Student: The target is acyl-coenzyme A thioesterase THEM4 from Negativicutes: MANSEQREQANQWCFGCGRQNPIGLKLEFTEENDLYSTKFTAGPEHQSYDGIVHGGIVSTVLDEITTRYLYSKGHNVVTARLEVRFRKPTPIGVELTATSQIISHRRNIYEMEGIIKLPNGTVTAEAKATVAVVNGGQA

The starting minibinder is: GYYNYRIHVEARNPRGRIKRIVIKARWPATMTDAELRRQARLLARLFVSGDPDFDDPRRVRLNITIERLPQ

Predicted complex (target, then binder):
């Protein structure tokens, strides 16, 4: 398994967190008390209609925050299932917070939960993710 | 370009309770006045609806003022 620096370099073109991806979201993450977090402000290039962030972009953020948490702990992972519930419109133009946490794990399977919220704490979307740890380059 | 805005919202429910909030937004400089008002109303509804006293848009009256911030 690559060390932390090598693993960060490998992700430079990721749409979610990659620094080199010219159309990427360039998410940056913090962890505190078993809660993984990122903040982002969406623009018109991320909207579907009328200043509302496209549901696919919402889903991408939720997928990223749930998988990236496990990646930050040294796992190589793939999403096996992502279930997104759209509670309210997610607006462009305001700073949003996405968070994730580990709910449980069994063998190589993690169940993750993620949310996106407005600055006032209102949840606009939530996800449950089943994320699988995969073998990293055993040869 | 973009402009930064403060959106000042006064919400009044049918029991006479008043909620005042300020929302920070960053929107394209090309938005018309009509588009700005529509987006500000969307944000105002989203931000106040998190409070049960203000969560029914048919029963909550909003007064919204949009302040464009200097560059």
């Amino acid at each position: 398994m690559a060390n932390s620096e090598q693993r960060e370099q490998a992700n430079q073109w990721c749409f979610g967190c990659g620094r080199q991806n010219p159309i990427g979201l360039k998410l940056e993450f913090t962890e505190e008390n078993d809660l993984y977090s990122t903040k982002f402000t969406a623009g018109p290039e991320h909207q579907s209609y009328d200043g509302i962030v496209h549901g696919g972009i919402v889903s991408t953020v939720l997928d990223e925050i749930t998988t990236r948490y496990l990646y930050s702990k040294g796992h190589n992972v793939v999403t096996a299932r992502l279930e997104v519930r759209f509670r309210k419109p997610t607006p462009i133009g305001v700073e949003l917070t996405a968070t994730s946490q580990i709910i449980s794990h069994r063998r190589n399977i993690y169940e993750m939960e993620g949310i996106i919220k407005l600055p006032n704490g209102t949840v606009t979307a939530e996800a449950k993710a089943t994320v699988a740890v995969v073998n990293g380059g055993q040869a | 370009g973009y402009y930064n805005y403060r959106i000042h919202v006064e919400a009044r429910n049918p029991r006479g309770r008043i909620k005042r909030i300020v929302i920070k937004a960053r929107w394209p400089a090309t938005m018309t006045d009509a588009e700005l008002r529509r987006q500000a109303r969307l944000l105002a509804r989203l931000f106040v609806s998190g409070d049960p006293d203000f969560d029914d848009p048919r029963r909550v009256r909003l007064n919204i003022t949009i302040e464009r911030l200097p560059q």

Where do they meet?

Tutor: Mostly at target loops. Binder helix 1 sets L43 against target P91 and V94, L46 against target K88, P89 and P91, and F47 against target L118, P119 and N120. The binder's strands reach target P44, I92 and G93. All structures and binding changes here are computed, not measured.

Student: Does the first trial, W27->V with F47->S, raise, lower or preserve binding?

Tutor: It lowers predicted binding, so the start remains the incumbent, our best so far. V27 loses the packing on target I92. S47 keeps a backbone hydrogen bond to target N120 but no longer nestles against L118, P119 and N120. Either loss could matter.

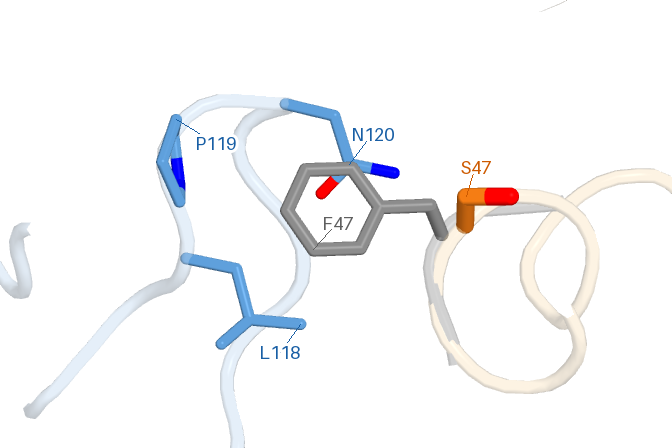
F47->S beside target L118, P119 and N120, with the old side chain gray, the new orange and target residues blue. Here and below, any dashes link polar atoms that lie close in one sampled model; only those that persist from model to model count as bonds in the text.

Student: Would L46->V with G50->Y give me a better binder?

Tutor: No, a far worse one is predicted. L46 rests on target K88 and nearby prolines, while loop residue G50 grazes target T122. The variant cannot be placed reliably, so its contacts are unknown.

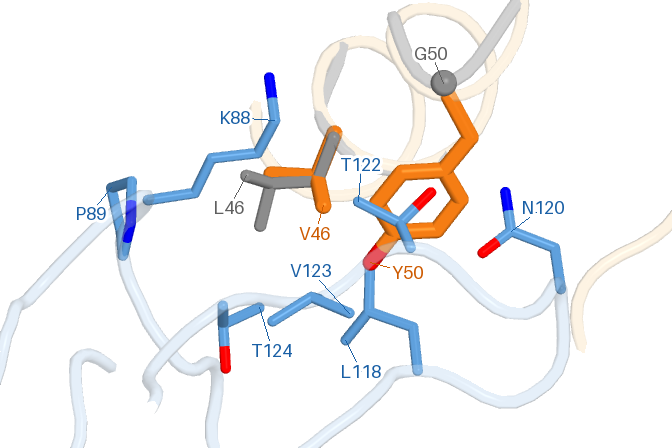
L46->V and G50->Y overlaid on the incumbent's pose, near target K88, P89 and T122.

Student: Is the Q39->Y, S49->Q variant worse than the incumbent?

Tutor: No, predicted binding is comparable. Y39 trades hydrogen bonds to target D50 for others to target Q47 and G51, and adds packing. Q49 loses serine's bond to target K88. Gains and losses may cancel.

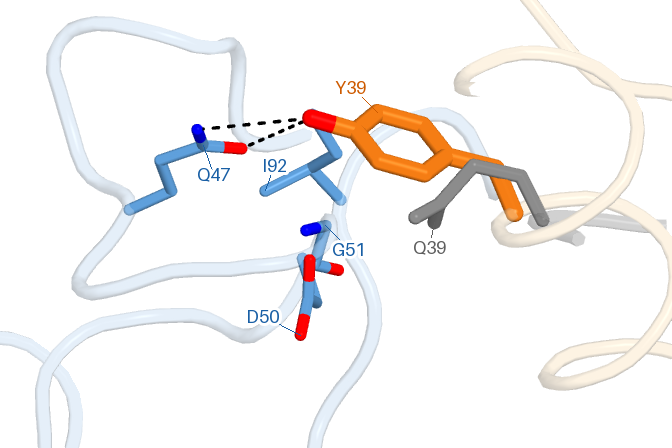
Q39->Y beside target Q47, D50, G51 and I92.

Student: True or false: with F47->L, the binder binds less well.

Tutor: False; it is expected to bind about as well. Leucine gives up target P119 but still covers L118 and N120, suggesting that a ring is optional here.

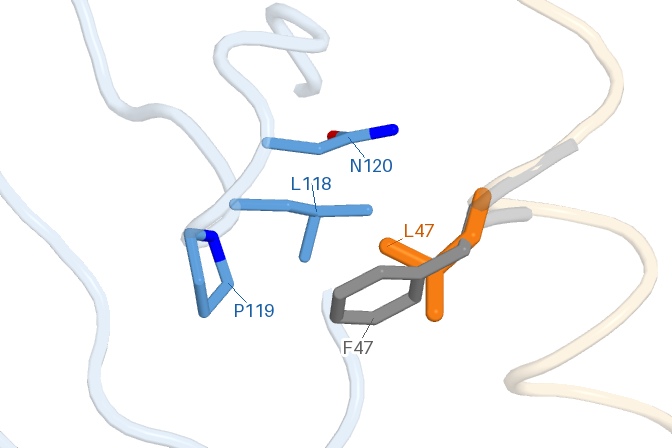
F47->L beside target L118, P119 and N120.

Student: Does R38->M with L46->F reduce binding?

Tutor: Yes, sharply, in the prediction. Methionine cannot make R38's salt bridge to target D50, and phenylalanine may crowd leucine's place. With no dependable pose, both explanations are tentative.

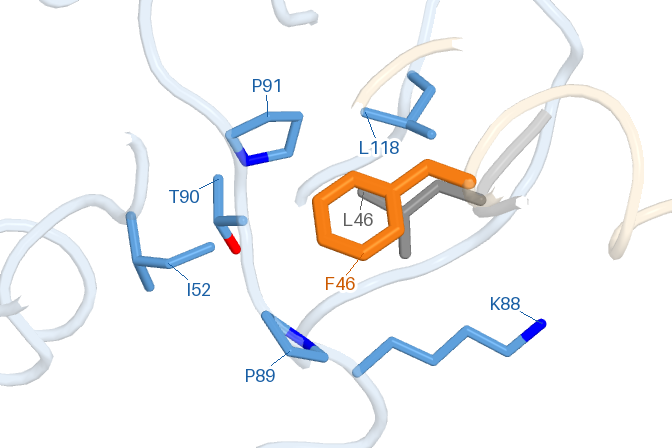
L46->F near target I52, K88, P89, P91 and L118.

Student: Does P28->I with L46->F raise, lower or preserve binding?

Tutor: It greatly lowers modelled binding, again leaving the placement uncertain. P28, on strand 2, normally touches target P44. Suspicion falls on the shared mutation, L46->F, though neither trial isolates it.

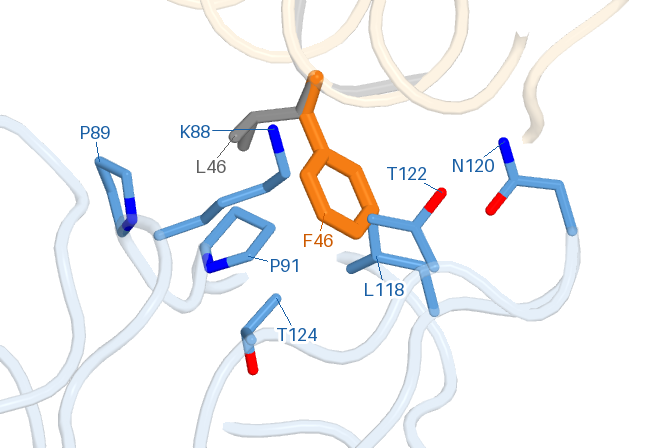
L46->F overlaid on the incumbent's pose, near target K88, P89, P91 and L118.

Student: Would ordering L42->F give me a better binder?

Tutor: Yes, a better one is predicted, and it becomes the incumbent. Leucine only brushes target D50 and I52, whereas phenylalanine reaches from helix 1 onto target I52, P89 and P91. Covering that nonpolar patch apparently outweighs losses elsewhere, including binder R38's salt bridge.

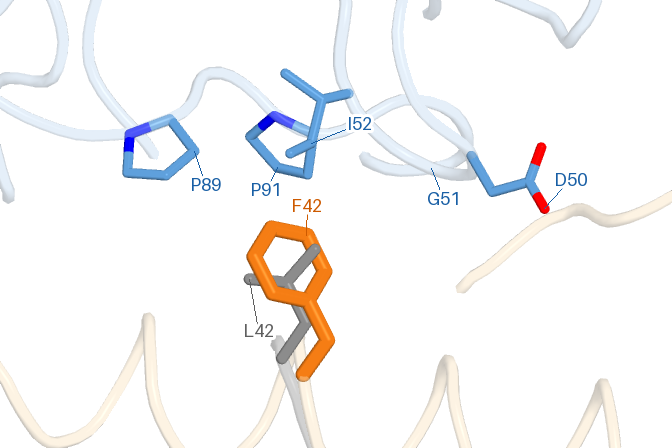
L42->F beside target D50, I52, P89 and P91.

Student: Is the L43->Y, L46->G variant worse than this incumbent?

Tutor: Yes, far worse by prediction, with no trustworthy pose. Together the leucines cover target K88, P91, V94 and L118. Tyrosine may be too bulky, while glycine removes a side chain and could loosen the helix.

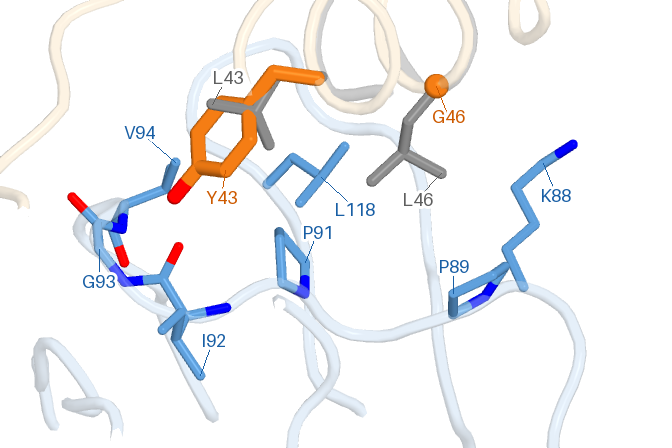
L43->Y and L46->G overlaid on the incumbent's pose, near target K88, P91, V94 and L118.

Student: True or false: W27->T with Q39->T weakens binding.

Tutor: True, computed binding falls. W27 skims target I92 and G93, and Q39 skims target D50 and G51; neither threonine holds a contact. Binder F42 also loses target P91, so these peripheral residues may help seat the helix.

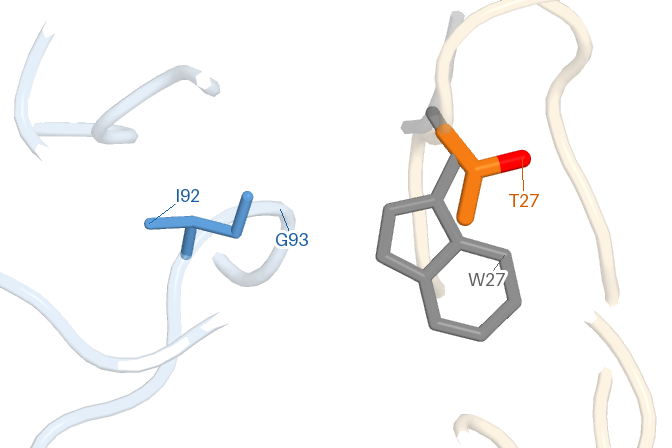
W27->T beside target I92 and G93.

Student: Does F47->W reduce binding?

Tutor: No, predicted binding holds, and the incumbent stays. Tryptophan covers target V94, L118, P119 and N120 just as phenylalanine now does, so its extra bulk seems to add little.

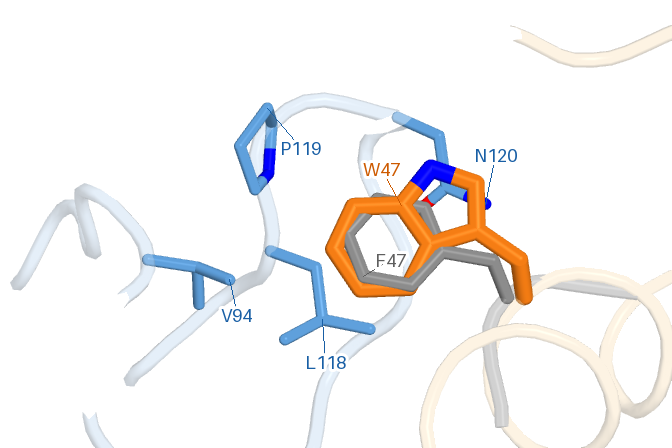
F47->W beside target V94, L118, P119 and N120.

Student: Does L46->F with F47->Q raise, lower or preserve binding?

Tutor: It lowers predicted binding steeply. Both original residues lean on target L118. Enlarging one and making the other polar may spoil that fit, but the variant's position is too uncertain to tell.

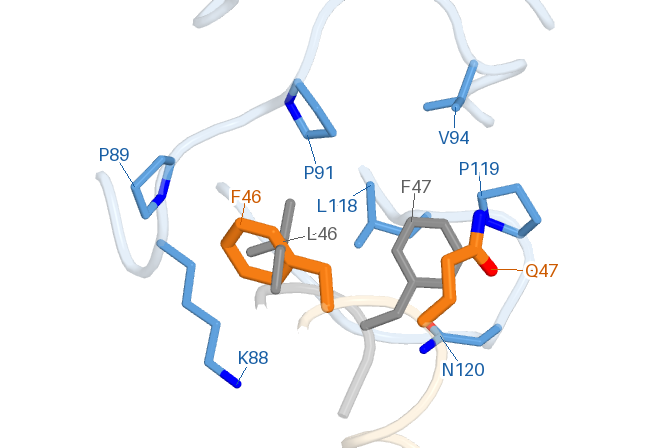
L46->F and F47->Q near target K88, P91, V94, L118 and N120.

Student: Would N63->T give me a better binder?

Tutor: No, an equivalent one is expected, so N63 stays. Neither side chain at this strand 3 position keeps in contact with the target.

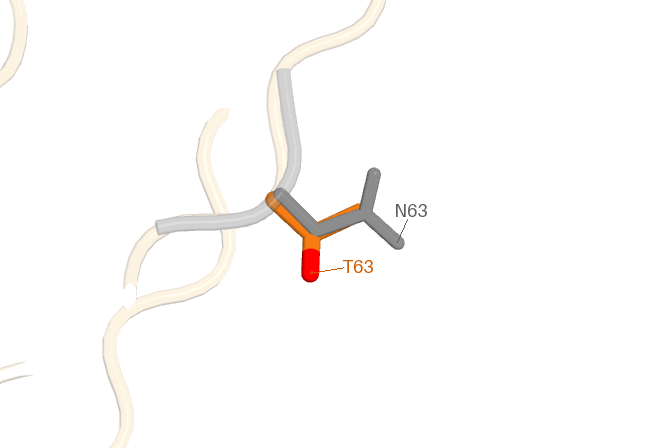
N63->T, with no target residue close enough to show.

Student: Is the F42->M, F47->D variant worse than the incumbent?

Tutor: Yes, much worse in the model. M42 keeps target I52 and P91 but loses P89. D47 hydrogen-bonds to target N120 but abandons V94, L118 and P119, a greasy surface that probably suits a charge poorly.

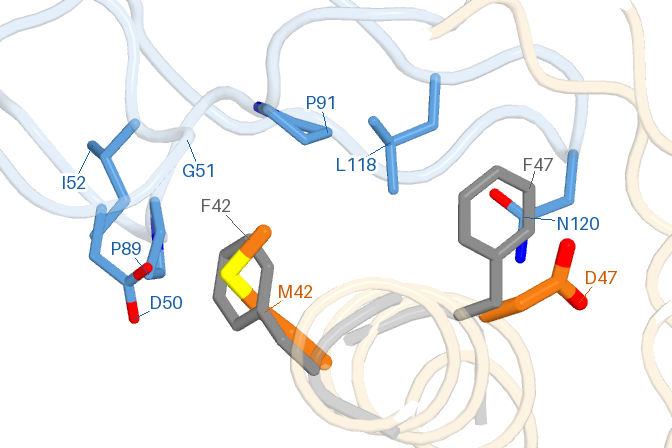
F47->D and F42->M near target I52, P89, P91, L118 and N120.

Student: True or false: R37->Q with G50->D weakens binding.

Tutor: False; predicted binding improves, and both mutations join the incumbent. Where glycine merely grazed target T122, the binder's new D50 packs against it, hydrogen-bonds to it and forms a salt bridge with target K88. Binder position 37 has no lasting contact either way, so aspartate is the likelier contributor, though it is not tested alone.

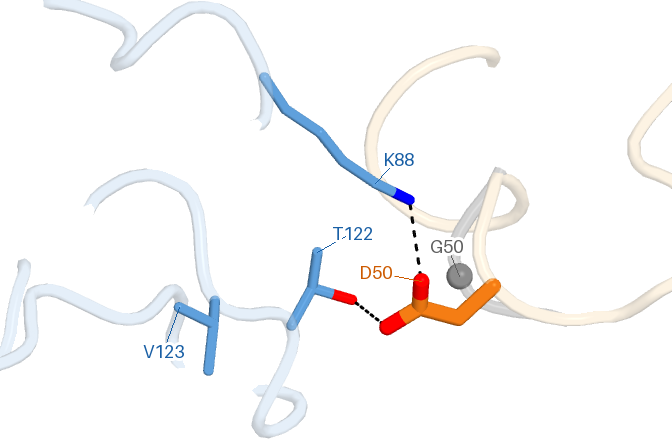
G50->D beside target K88, T122 and V123.

Student: Does V48->L with D55->N reduce binding?

Tutor: No, it increases computed binding, and both are carried forward. Neither position 48, in helix 1, nor 55, in a loop, steadily touches the target before or after. The contacts do not explain this gain.

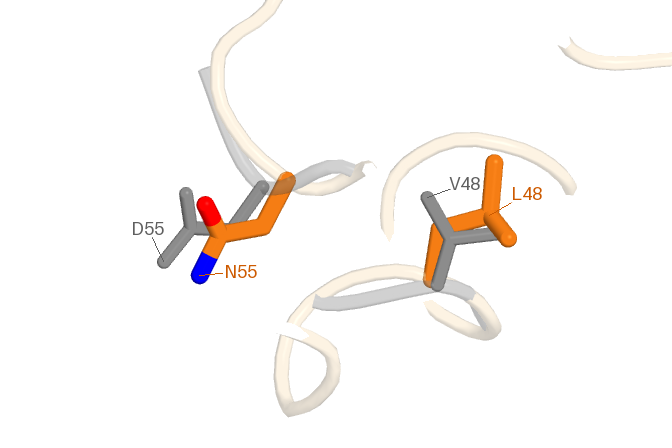
V48->L and D55->N, with no target residue close enough to show.

Student: Does Q39->A with F47->Q raise, lower or preserve binding?

Tutor: It lowers predicted binding greatly. A39 loses light contact with target D50 and G51. Binder Q47 adds a hydrogen bond to target N120 but leaves V94, L118 and P119. Polar bonding again seems a poor substitute for nonpolar coverage.

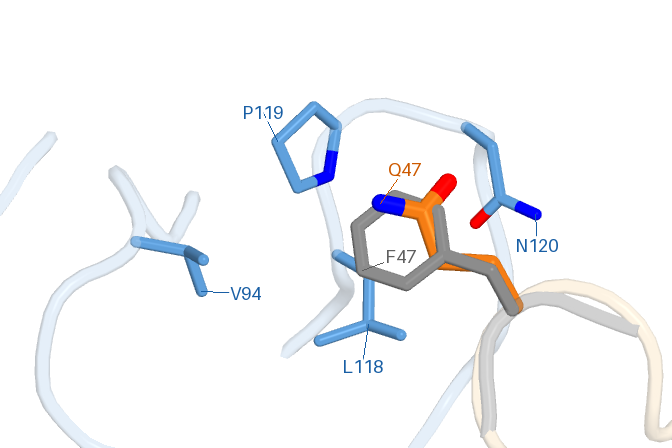
F47->Q beside target V94, L118, P119 and N120.

Student: Would F42->M with F47->M give me a better binder?

Tutor: No, a worse one is predicted. M42 retains target I52 but loses P89, while M47 retains target L118 and N120 but loses V94 and P119. Flexible methionines may cover these patches less well than rings.

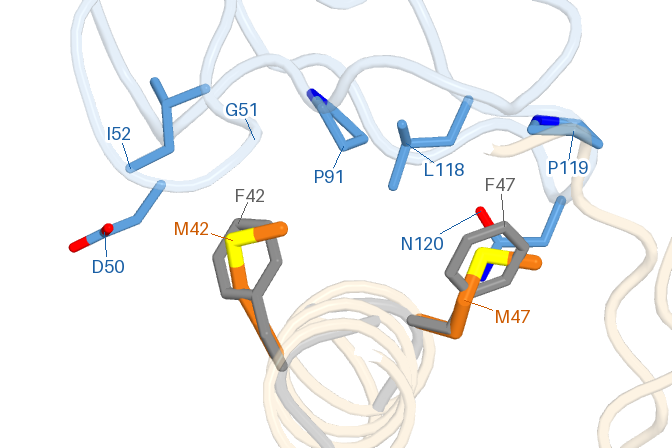
F47->M and F42->M near target I52, P91, L118, P119 and N120.

Student: Which design ranks highest overall?

Tutor: The one carrying R37->Q, L42->F, V48->L, G50->D and D55->N, predicted to bind far better than the start: GYYNYRIHVEARNPRGRIKRIVIKARWPATMTDAELQRQARFLARLFLSDDPDFNDPRRVRLNITIERLPQ

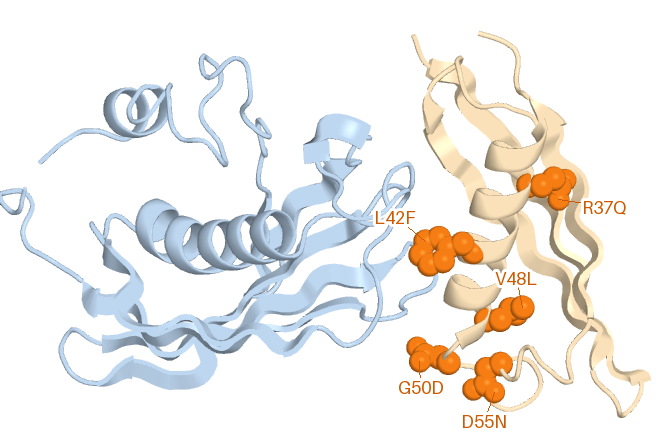
The final complex, with the target pale blue, the binder pale orange and side chains that differ from the start as orange spheres.

Student: What does this target want from a binder?

Tutor: The predictions favor a nonpolar face on helix 1: F42 on target I52 and P89, L43 on target P91 and V94, and L46 on target K88, P91 and L118. Binder position 47 suits a large hydrophobic side chain beside target L118 and N120, with leucine or tryptophan doing about as well as phenylalanine. At the edge, they favor polar partners for target K88 and T122, supplied by binder S49 and D50.

They argue against small or polar residues at binder position 47, methionines at 42 and 47 together, and threonines at 27 and 39 together. They also favor leaving L46 alone: every variant replacing it fares far worse, although each carries another mutation.